# Side-chain substitutions in a nanobody modelled against Pcc1

A helical glutamate stood out at the binding site on transcription factor Pcc1 from a Candidatus Lokiarchaeota archaeon, where charged, aromatic and aliphatic side chains of the starting nanobody all met it. Every structure and outcome here was computed, and none was tested experimentally.

Target sequence (possibly one domain of the protein): MSEISNYTIESRVKFNFSTSKLCNLSYNSFSPEMRDLDTKRSKTTMEKRDNSLIFTIQATDITAFRASVNDLIMFGKIIDDCMEIINNP

Starting nanobody: QVQLVESGGALVQPGGSLRLSCAASGFTYPPIVARWYRQAPGKEREWVAGMLLKIDRPSYEDSVKGRFTISRDDARNTVYLQMNSLKPEDTAVYYCNVISDQQYWGQGTQVTVSS

In silico complex, binder last:
């Protein structure tokens, strides 16, 4: 788990999924790519717990935080694709 | 049925360049993510680069940033890996990986960087 030692903002976002299949597909769609989101001013980590994905954002300032939140919103679009595939076979 | 066919692997000298291709066919569901992995002899398969296709977002492992570029050609259903400034450490079998309804893998293409 990657962390910034001098952060001023910490936020956690939890995505709950109805099935482990959807959670696993979503997790596998992000996992290595999450490492490339980190910057000197912001780190984002992802954990899988039960049927949930938990994202933790640690940022040194509000501008870096906003950039990381925007990235997470874009990942939500990928989750929508996973949901479409699983729910509409 | 889904097929992923890699090509473009070759023997090159250090400092050289190669372009790998992964031709995709047979998908019922749209691909979500396209990736390149590599595996050197006696080592675990490692992620090299990925593309989140819906948002056109590339990502790279640290050791290849600035040297490798992932790209795609939707008209040909093909994903590419442009590899520049190749090093002996890049010697491996390179595998294409695509996620849609599940993960799919190609057979691999050998890249050898040797003087």

Residues are numbered sequentially along each chain, without an antibody scheme. The glutamate, target E33, lay near S29, P32 and D36, while target M74, F75, I78, C82 and I85 formed a nonpolar helical surface flanked by D71, K77 and D81. All substitutions were in the binder, and the residues they contacted belonged to the target. Each trial was compared with the baseline, the best design up to that point.

## Trial 1: I55L/S59E

In CDR2, I55 lay against target M74 and K77, and S59 against E33 and D36. With I55L/S59E, the design was predicted to bind more weakly and was set aside. L55 traded K77 for F75, E59 kept only E33, and binder K65 lost its salt bridge to D36. A carboxylate was probably unwelcome beside these acidic residues.

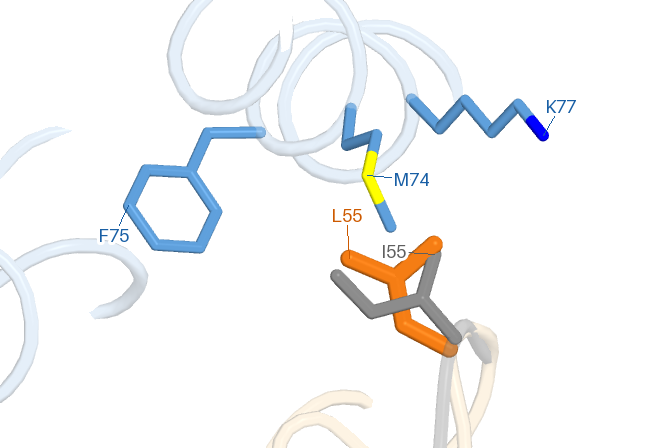
I55L near target M74, F75 and K77, with the old side chain gray, the new one orange and target residues blue. In every panel, a dashed line is a polar contact in that particular model; the description keeps to bonds found in a majority of the models.

## Trial 2: R35K/S59R

R35 of CDR1 hydrogen-bonded to the target backbone at N28 and S29, touched P32 and formed a salt bridge with E33; S59 met E33 and D36. R35K/S59R weakened predicted binding. K35 kept the bridge and the N28 bond and reached S31 and M34, but lost S29 and P32, while R59 paired with D36. Lysine may have preserved the charge without replacing arginine's broad hydrogen-bonding group.

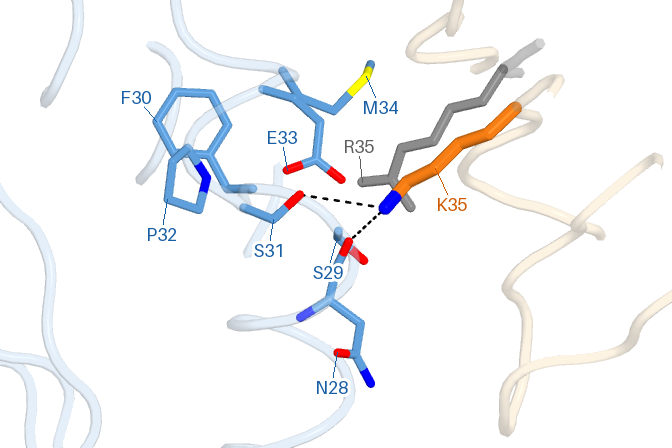
R35K beside target residues N28 through M34.

## Trial 3: V33T/P58R

V33 of CDR1 rested on target S29, and P58 of CDR2 only grazed D36. The V33T/P58R variant was predicted to bind more tightly and became the baseline. Both positions kept their contacts, while binder I32 reached target L25 and binder I55 reached I78. A hydroxyl beside serine and a positive charge near aspartate were plausible benefits, but the contacts singled out neither.

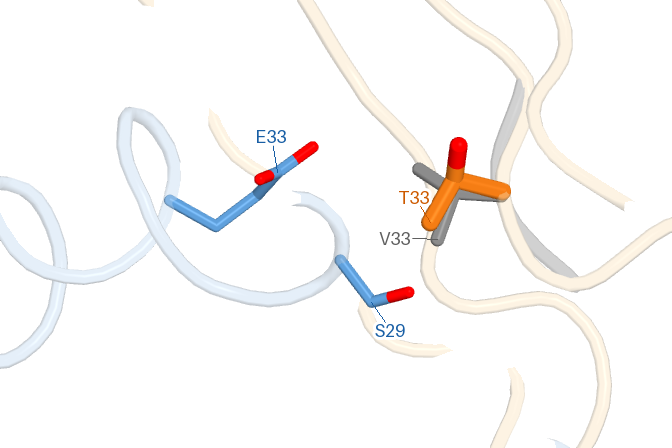
V33T with target S29 and E33.

## Trial 4: Y29M/I55L

Y29 of CDR1 covered target I85 and P89, and I55 now touched M74, K77 and I78. Predicted binding was weaker with Y29M/I55L, so the baseline stood. M29 shifted to C82 and I86, L55 again lost K77, and binder I32 lost L25 and I85. Despite new contacts elsewhere, replacing the flat ring with a flexible chain may have unsettled CDR1.

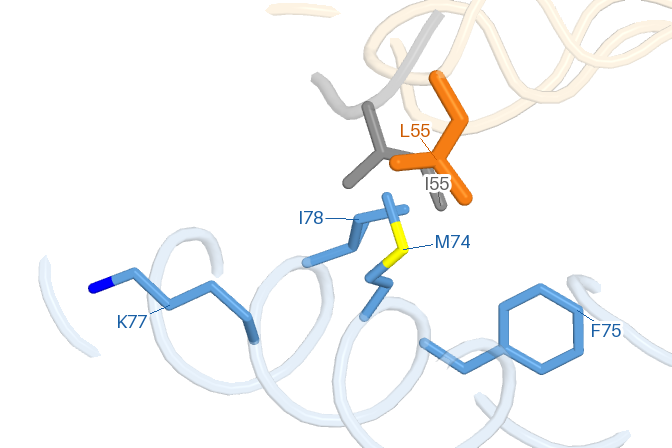
I55L among target M74, F75, K77 and I78.

## Trial 5: P30K/S59F

P30 of CDR1 brushed target I85, while S59 lay against E33 and D36. P30K/S59F was predicted to tighten binding, and both substitutions were carried forward. K30 stayed peripheral, but F59 retained serine's partners and added L37. Binder T33 now hydrogen-bonded to the target S29 backbone, and binder R57 reached M74. The ring probably covered surface that serine was too small to reach, though its effect was not isolated.

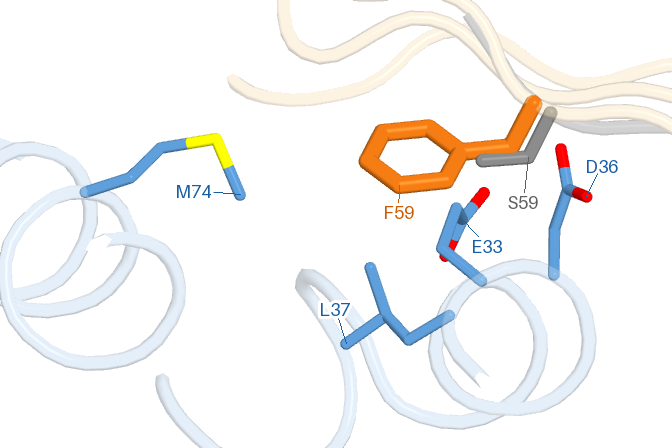
S59F with target E33, D36, L37 and M74.

## Trial 6: I32V/K54H

I32 of CDR1 sat against target D81, C82 and I85, and K54 of CDR2 formed a salt bridge with D81. The model predicted weaker binding for I32V/K54H. The shorter V32 held only D81, and H54 offered a hydrogen bond in place of the bridge. Lost nonpolar contact, lost charge pairing or both could have been responsible.

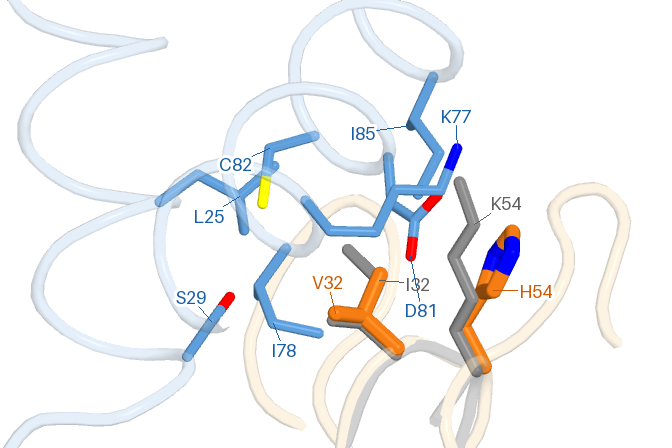
I32V and K54H near target I78, D81, C82 and I85.

## Trial 7: K54P/R57P

In CDR2, K54 paired with target D81, while R57 paired with D71 and touched M74. K54P/R57P was predicted to bind far more weakly. P54 lay against I78 and D81, and P57 against M74, but both salt bridges were gone. Besides removing charges suited to this helix, the prolines may have strained the loop.

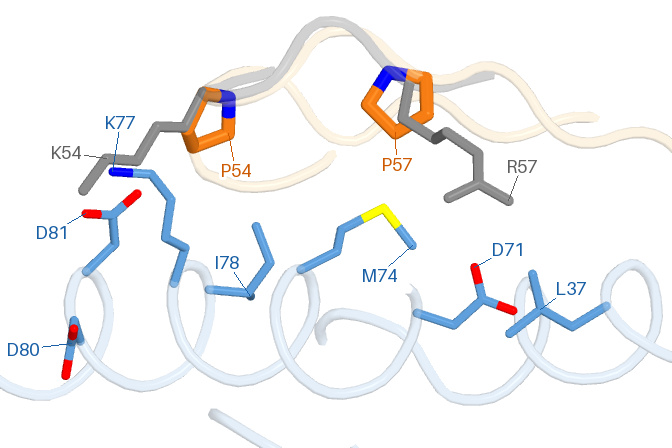
K54P and R57P facing target D71, M74, I78 and D81.

## Trial 8: R57K/F59L

R57 engaged target D71 and M74, and F59 covered E33, D36 and L37. After R57K/F59L, the design was expected to bind more weakly. L59 kept the ring's partners, but K57 made only glancing contact with L37 and D71, and binder D62 came close to the like-charged D36. Position 57 appeared to need arginine's reach as well as its charge.

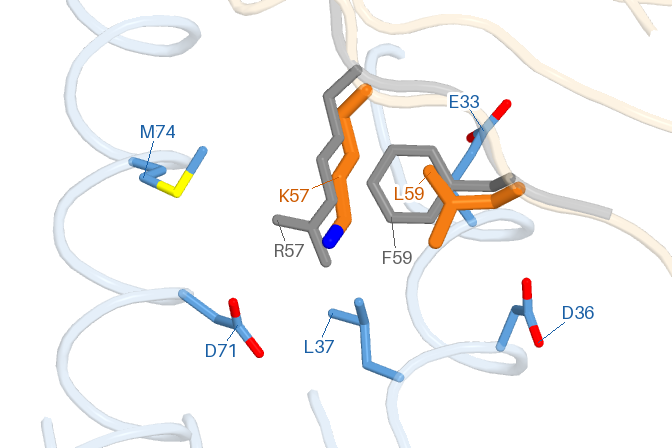
R57K and F59L with target E33, D36, L37, D71 and M74.

## Trial 9: T33L/K54P

Binder T33 hydrogen-bonded to the target S29 backbone, and K54 bridged to D81. Far weaker binding was predicted for T33L/K54P. The complex could not be modelled reliably, so no new contacts could be assigned. Leucine is bulkier than threonine and has no hydroxyl, while proline cannot form a salt bridge; either could have mattered.

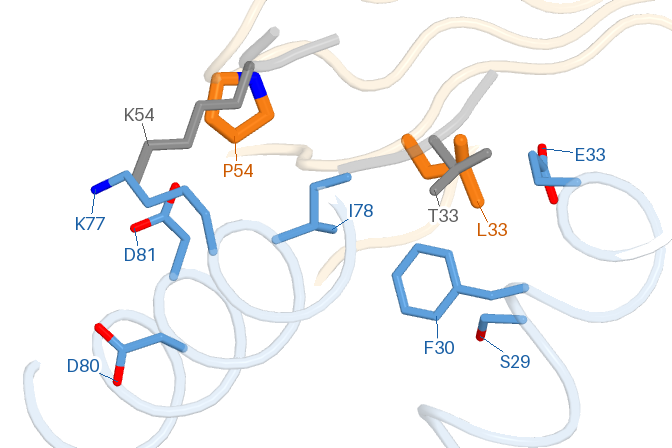
T33L and K54P near target S29, F30, E33 and D81.

## Trial 10: R35Q/I55F

Binder R35 engaged target N28, S29, P32 and E33, while I55 touched M74 and K77. R35Q/I55F was predicted to bind more weakly. F55 added I78, but Q35 touched only S31, and binder F59, Y60 and K65 all lost D36. Losing the arginine's polar network probably outweighed any benefit from the larger ring.

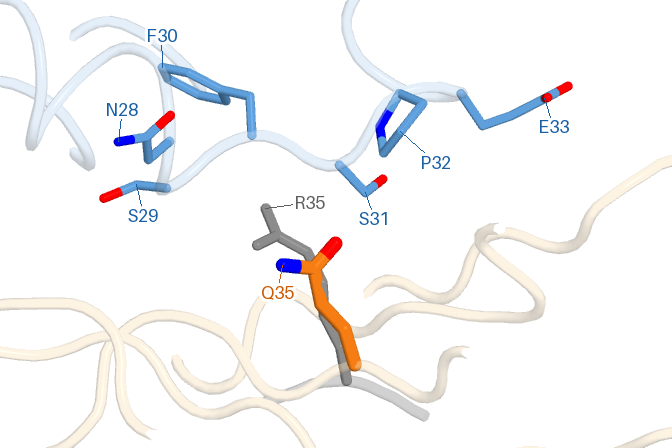
R35Q alongside target residues N28 through E33.

## Trial 11: R35Y/F59R

Both binder R35 and F59 contacted target E33, the former also holding N28, S29 and P32, the latter D36 and L37. With R35Y/F59R, predicted binding became much weaker. Y35 retained P32 and the S29 backbone bond but lost N28 and E33, and binder T33 lost its hydrogen bond. R59 bridged to E33 and D36 but left L37. Relocating the positive charge apparently did not restore what was lost.

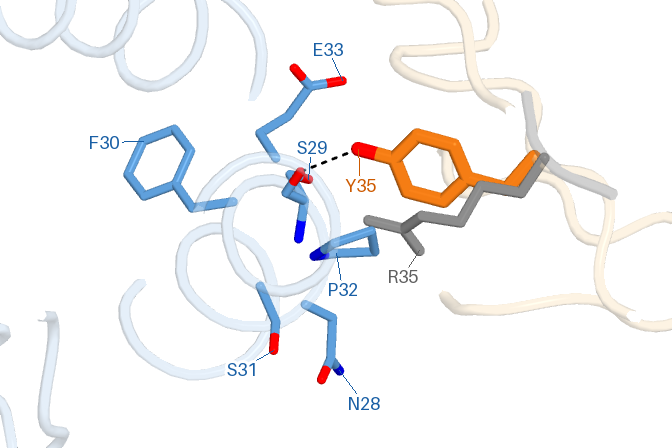
R35Y with target N28, S29, P32 and E33.

## Trial 12: R35V/F59N

Binder R35 tied target E33 to the N28 and S29 backbone region, and F59 spanned E33, D36 and L37. The R35V/F59N design was predicted to bind far more weakly, and its placement on the target was uncertain. Shortening both side chains probably removed the polar anchor and the neighbouring nonpolar cover together.

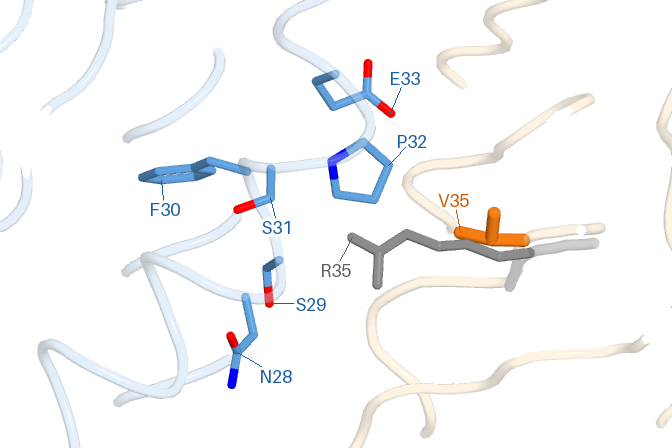
R35V opposite target N28, S29, P32 and E33.

## Trial 13: Y29G/I32V

Binder Y29 and I32 both touched target I85, with I32 also meeting D81 and C82. Y29G/I32V greatly weakened predicted binding. G29 made no consistent contact, and V32 kept D81 and C82 but lost I85. The drop exceeded that in trial 6, which also included I32V, suggesting that the tyrosine mattered for covering I85 or shaping CDR1.

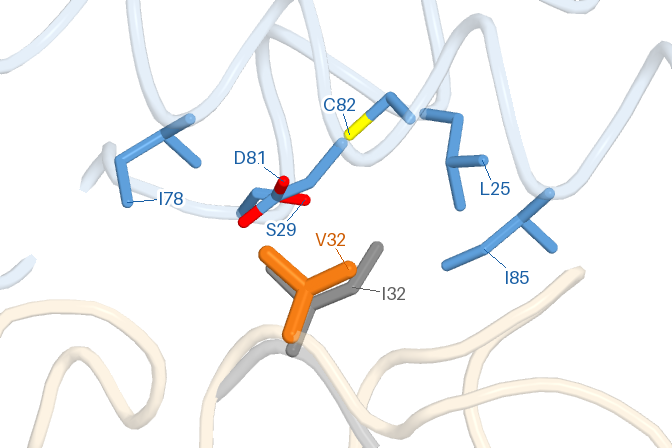
I32V with target D81, C82 and I85.

## Trial 14: T33L/F59S

Binder T33 bonded to the target S29 backbone, and F59 lay across E33, D36 and L37. T33L/F59S was expected to bind much more weakly, and no dependable complex emerged. Serine had been tolerated at position 59 in earlier baselines, so suspicion fell on leucine crowding position 33, as it may have in trial 9.

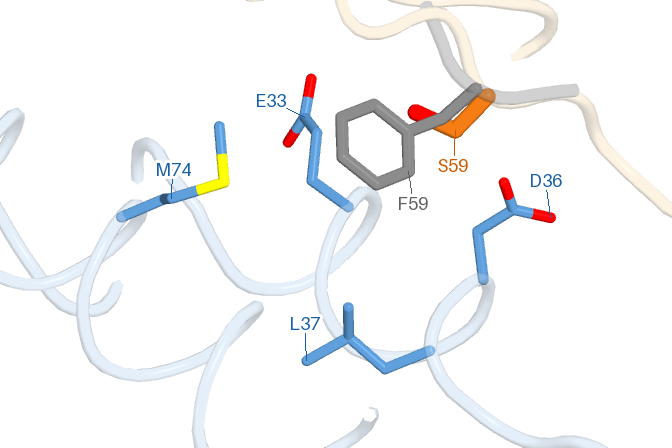
F59S near target E33, D36 and L37.

## Trial 15: I32A/F59K

Binder I32 met target D81, C82 and I85, while F59 met E33, D36 and L37. The prediction for I32A/F59K was far weaker binding, with no trustworthy arrangement of the chains. Alanine probably left a gap against the helix, and lysine, despite the nearby acids, may have been a poor replacement for the ring.

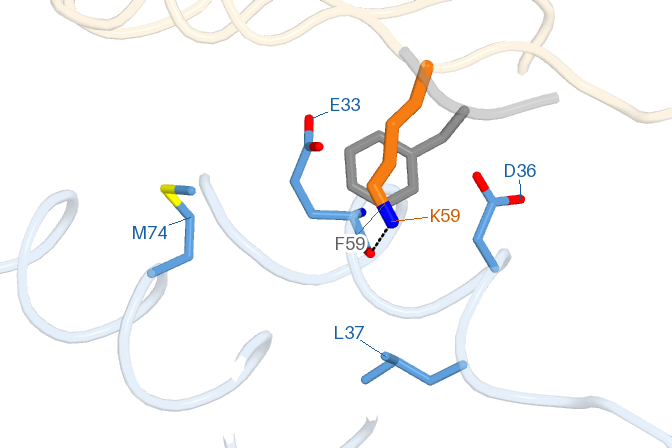
F59K beside target E33, D36 and L37.

## Trial 16: G50E/S100Y

G50 of CDR2 lay just within reach of target E33, and S100 of CDR3 skimmed L25 and I85. G50E/S100Y was predicted to bind far more weakly. The model found no convincing binding mode, leaving the cause unresolved. Glutamate could have crowded and repelled E33, and tyrosine may have lacked room.

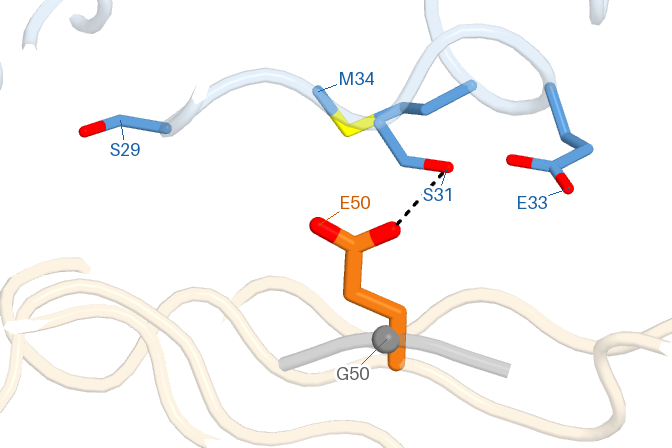
G50E with target S29, S31, E33 and M34.

## Trial 17: I32P/Q103S

Binder I32 contacted target D81, C82 and I85, whereas Q103 of CDR3 scarcely met N28. Predicted binding was much weaker after I32P/Q103S. Binder P32 exchanged C82 for I78, and S103 stayed marginal, now near L25. Although binder Y29 gained N88, T33 lost its hydrogen bond and F59 lost L37. Proline may have distorted CDR1.

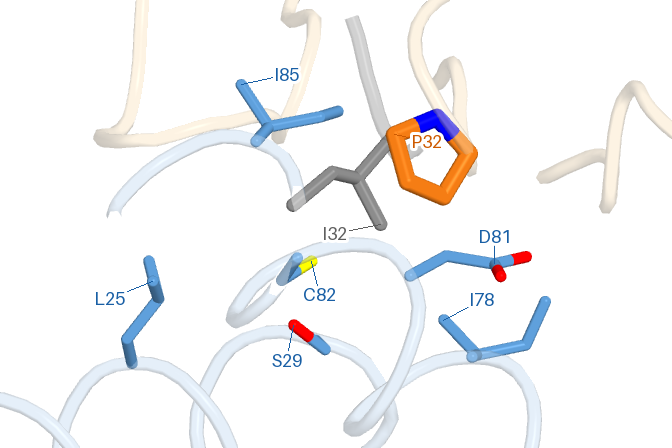
I32P among target I78, D81, C82 and I85.

## Trial 18: L52F/I55Y

In CDR2, L52 rested on target F75 and I78, and I55 on M74 and K77. L52F/I55Y was predicted to bind more tightly and became the baseline. F52 kept leucine's partners and added F30, E33 and M74. Y55 lay along K77 and I78 and hydrogen-bonded to D81, while binder I32 gained I78. Phenylalanine probably filled the nonpolar surface more completely, with tyrosine suiting its polar edge, but their contributions were not separated.

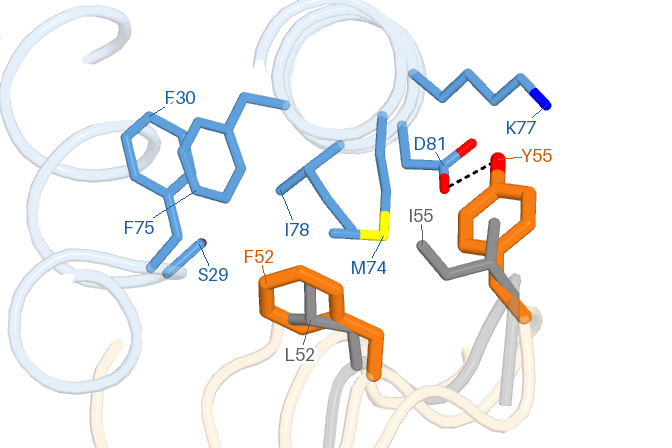
L52F and I55Y with target F30, M74, F75, K77, I78 and D81.

## The final design and what the predictions favored

The best design, from trial 18, carried P30K/V33T/L52F/I55Y/P58R/S59F. Its interface was modelled with confidence, and it was predicted to bind far more tightly than the starting nanobody.

Final sequence: QVQLVESGGALVQPGGSLRLSCAASGFTYKPITARWYRQAPGKEREWVAGMFLKYDRRFYEDSVKGRFTISRDDARNTVYLQMNSLKPEDTAVYYCNVISDQQYWGQGTQVTVSS

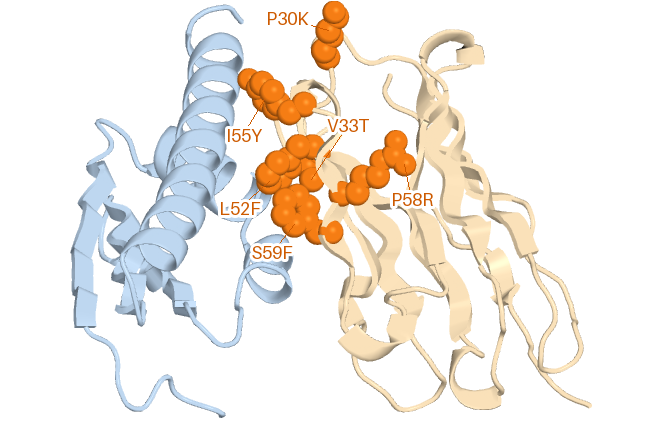
The final complex, with the target pale blue, the binder pale orange and side chains that differ from the start as orange spheres.

Because substitutions came in pairs, preferences at single positions remained inferences. Around target E33, the predictions favored binder R35, supplying a salt bridge and hydrogen bonds to the N28 and S29 backbone, with a small polar T33 beside it and framework W47 against target P32. Binder F59 extended this patch to L37, while Y60 and K65 held D36.

Along the opposite helix, they favored large nonpolar side chains: binder F52 over target F30, M74, F75 and I78, with I32 and Y29 covering I85. The acidic margin suited binder K54 and Y55 at target D81, and R57 at D71. Binder K30 and R58 had only marginal contacts when introduced, and their roles remained unclear.

The predictions argued against replacing binder R35 or R57, even with lysine, shrinking Y29 or I32, or putting leucine at 33 or 55. They also disfavored proline at 32, 54 or 57, and acidic side chains facing target E33 and D36.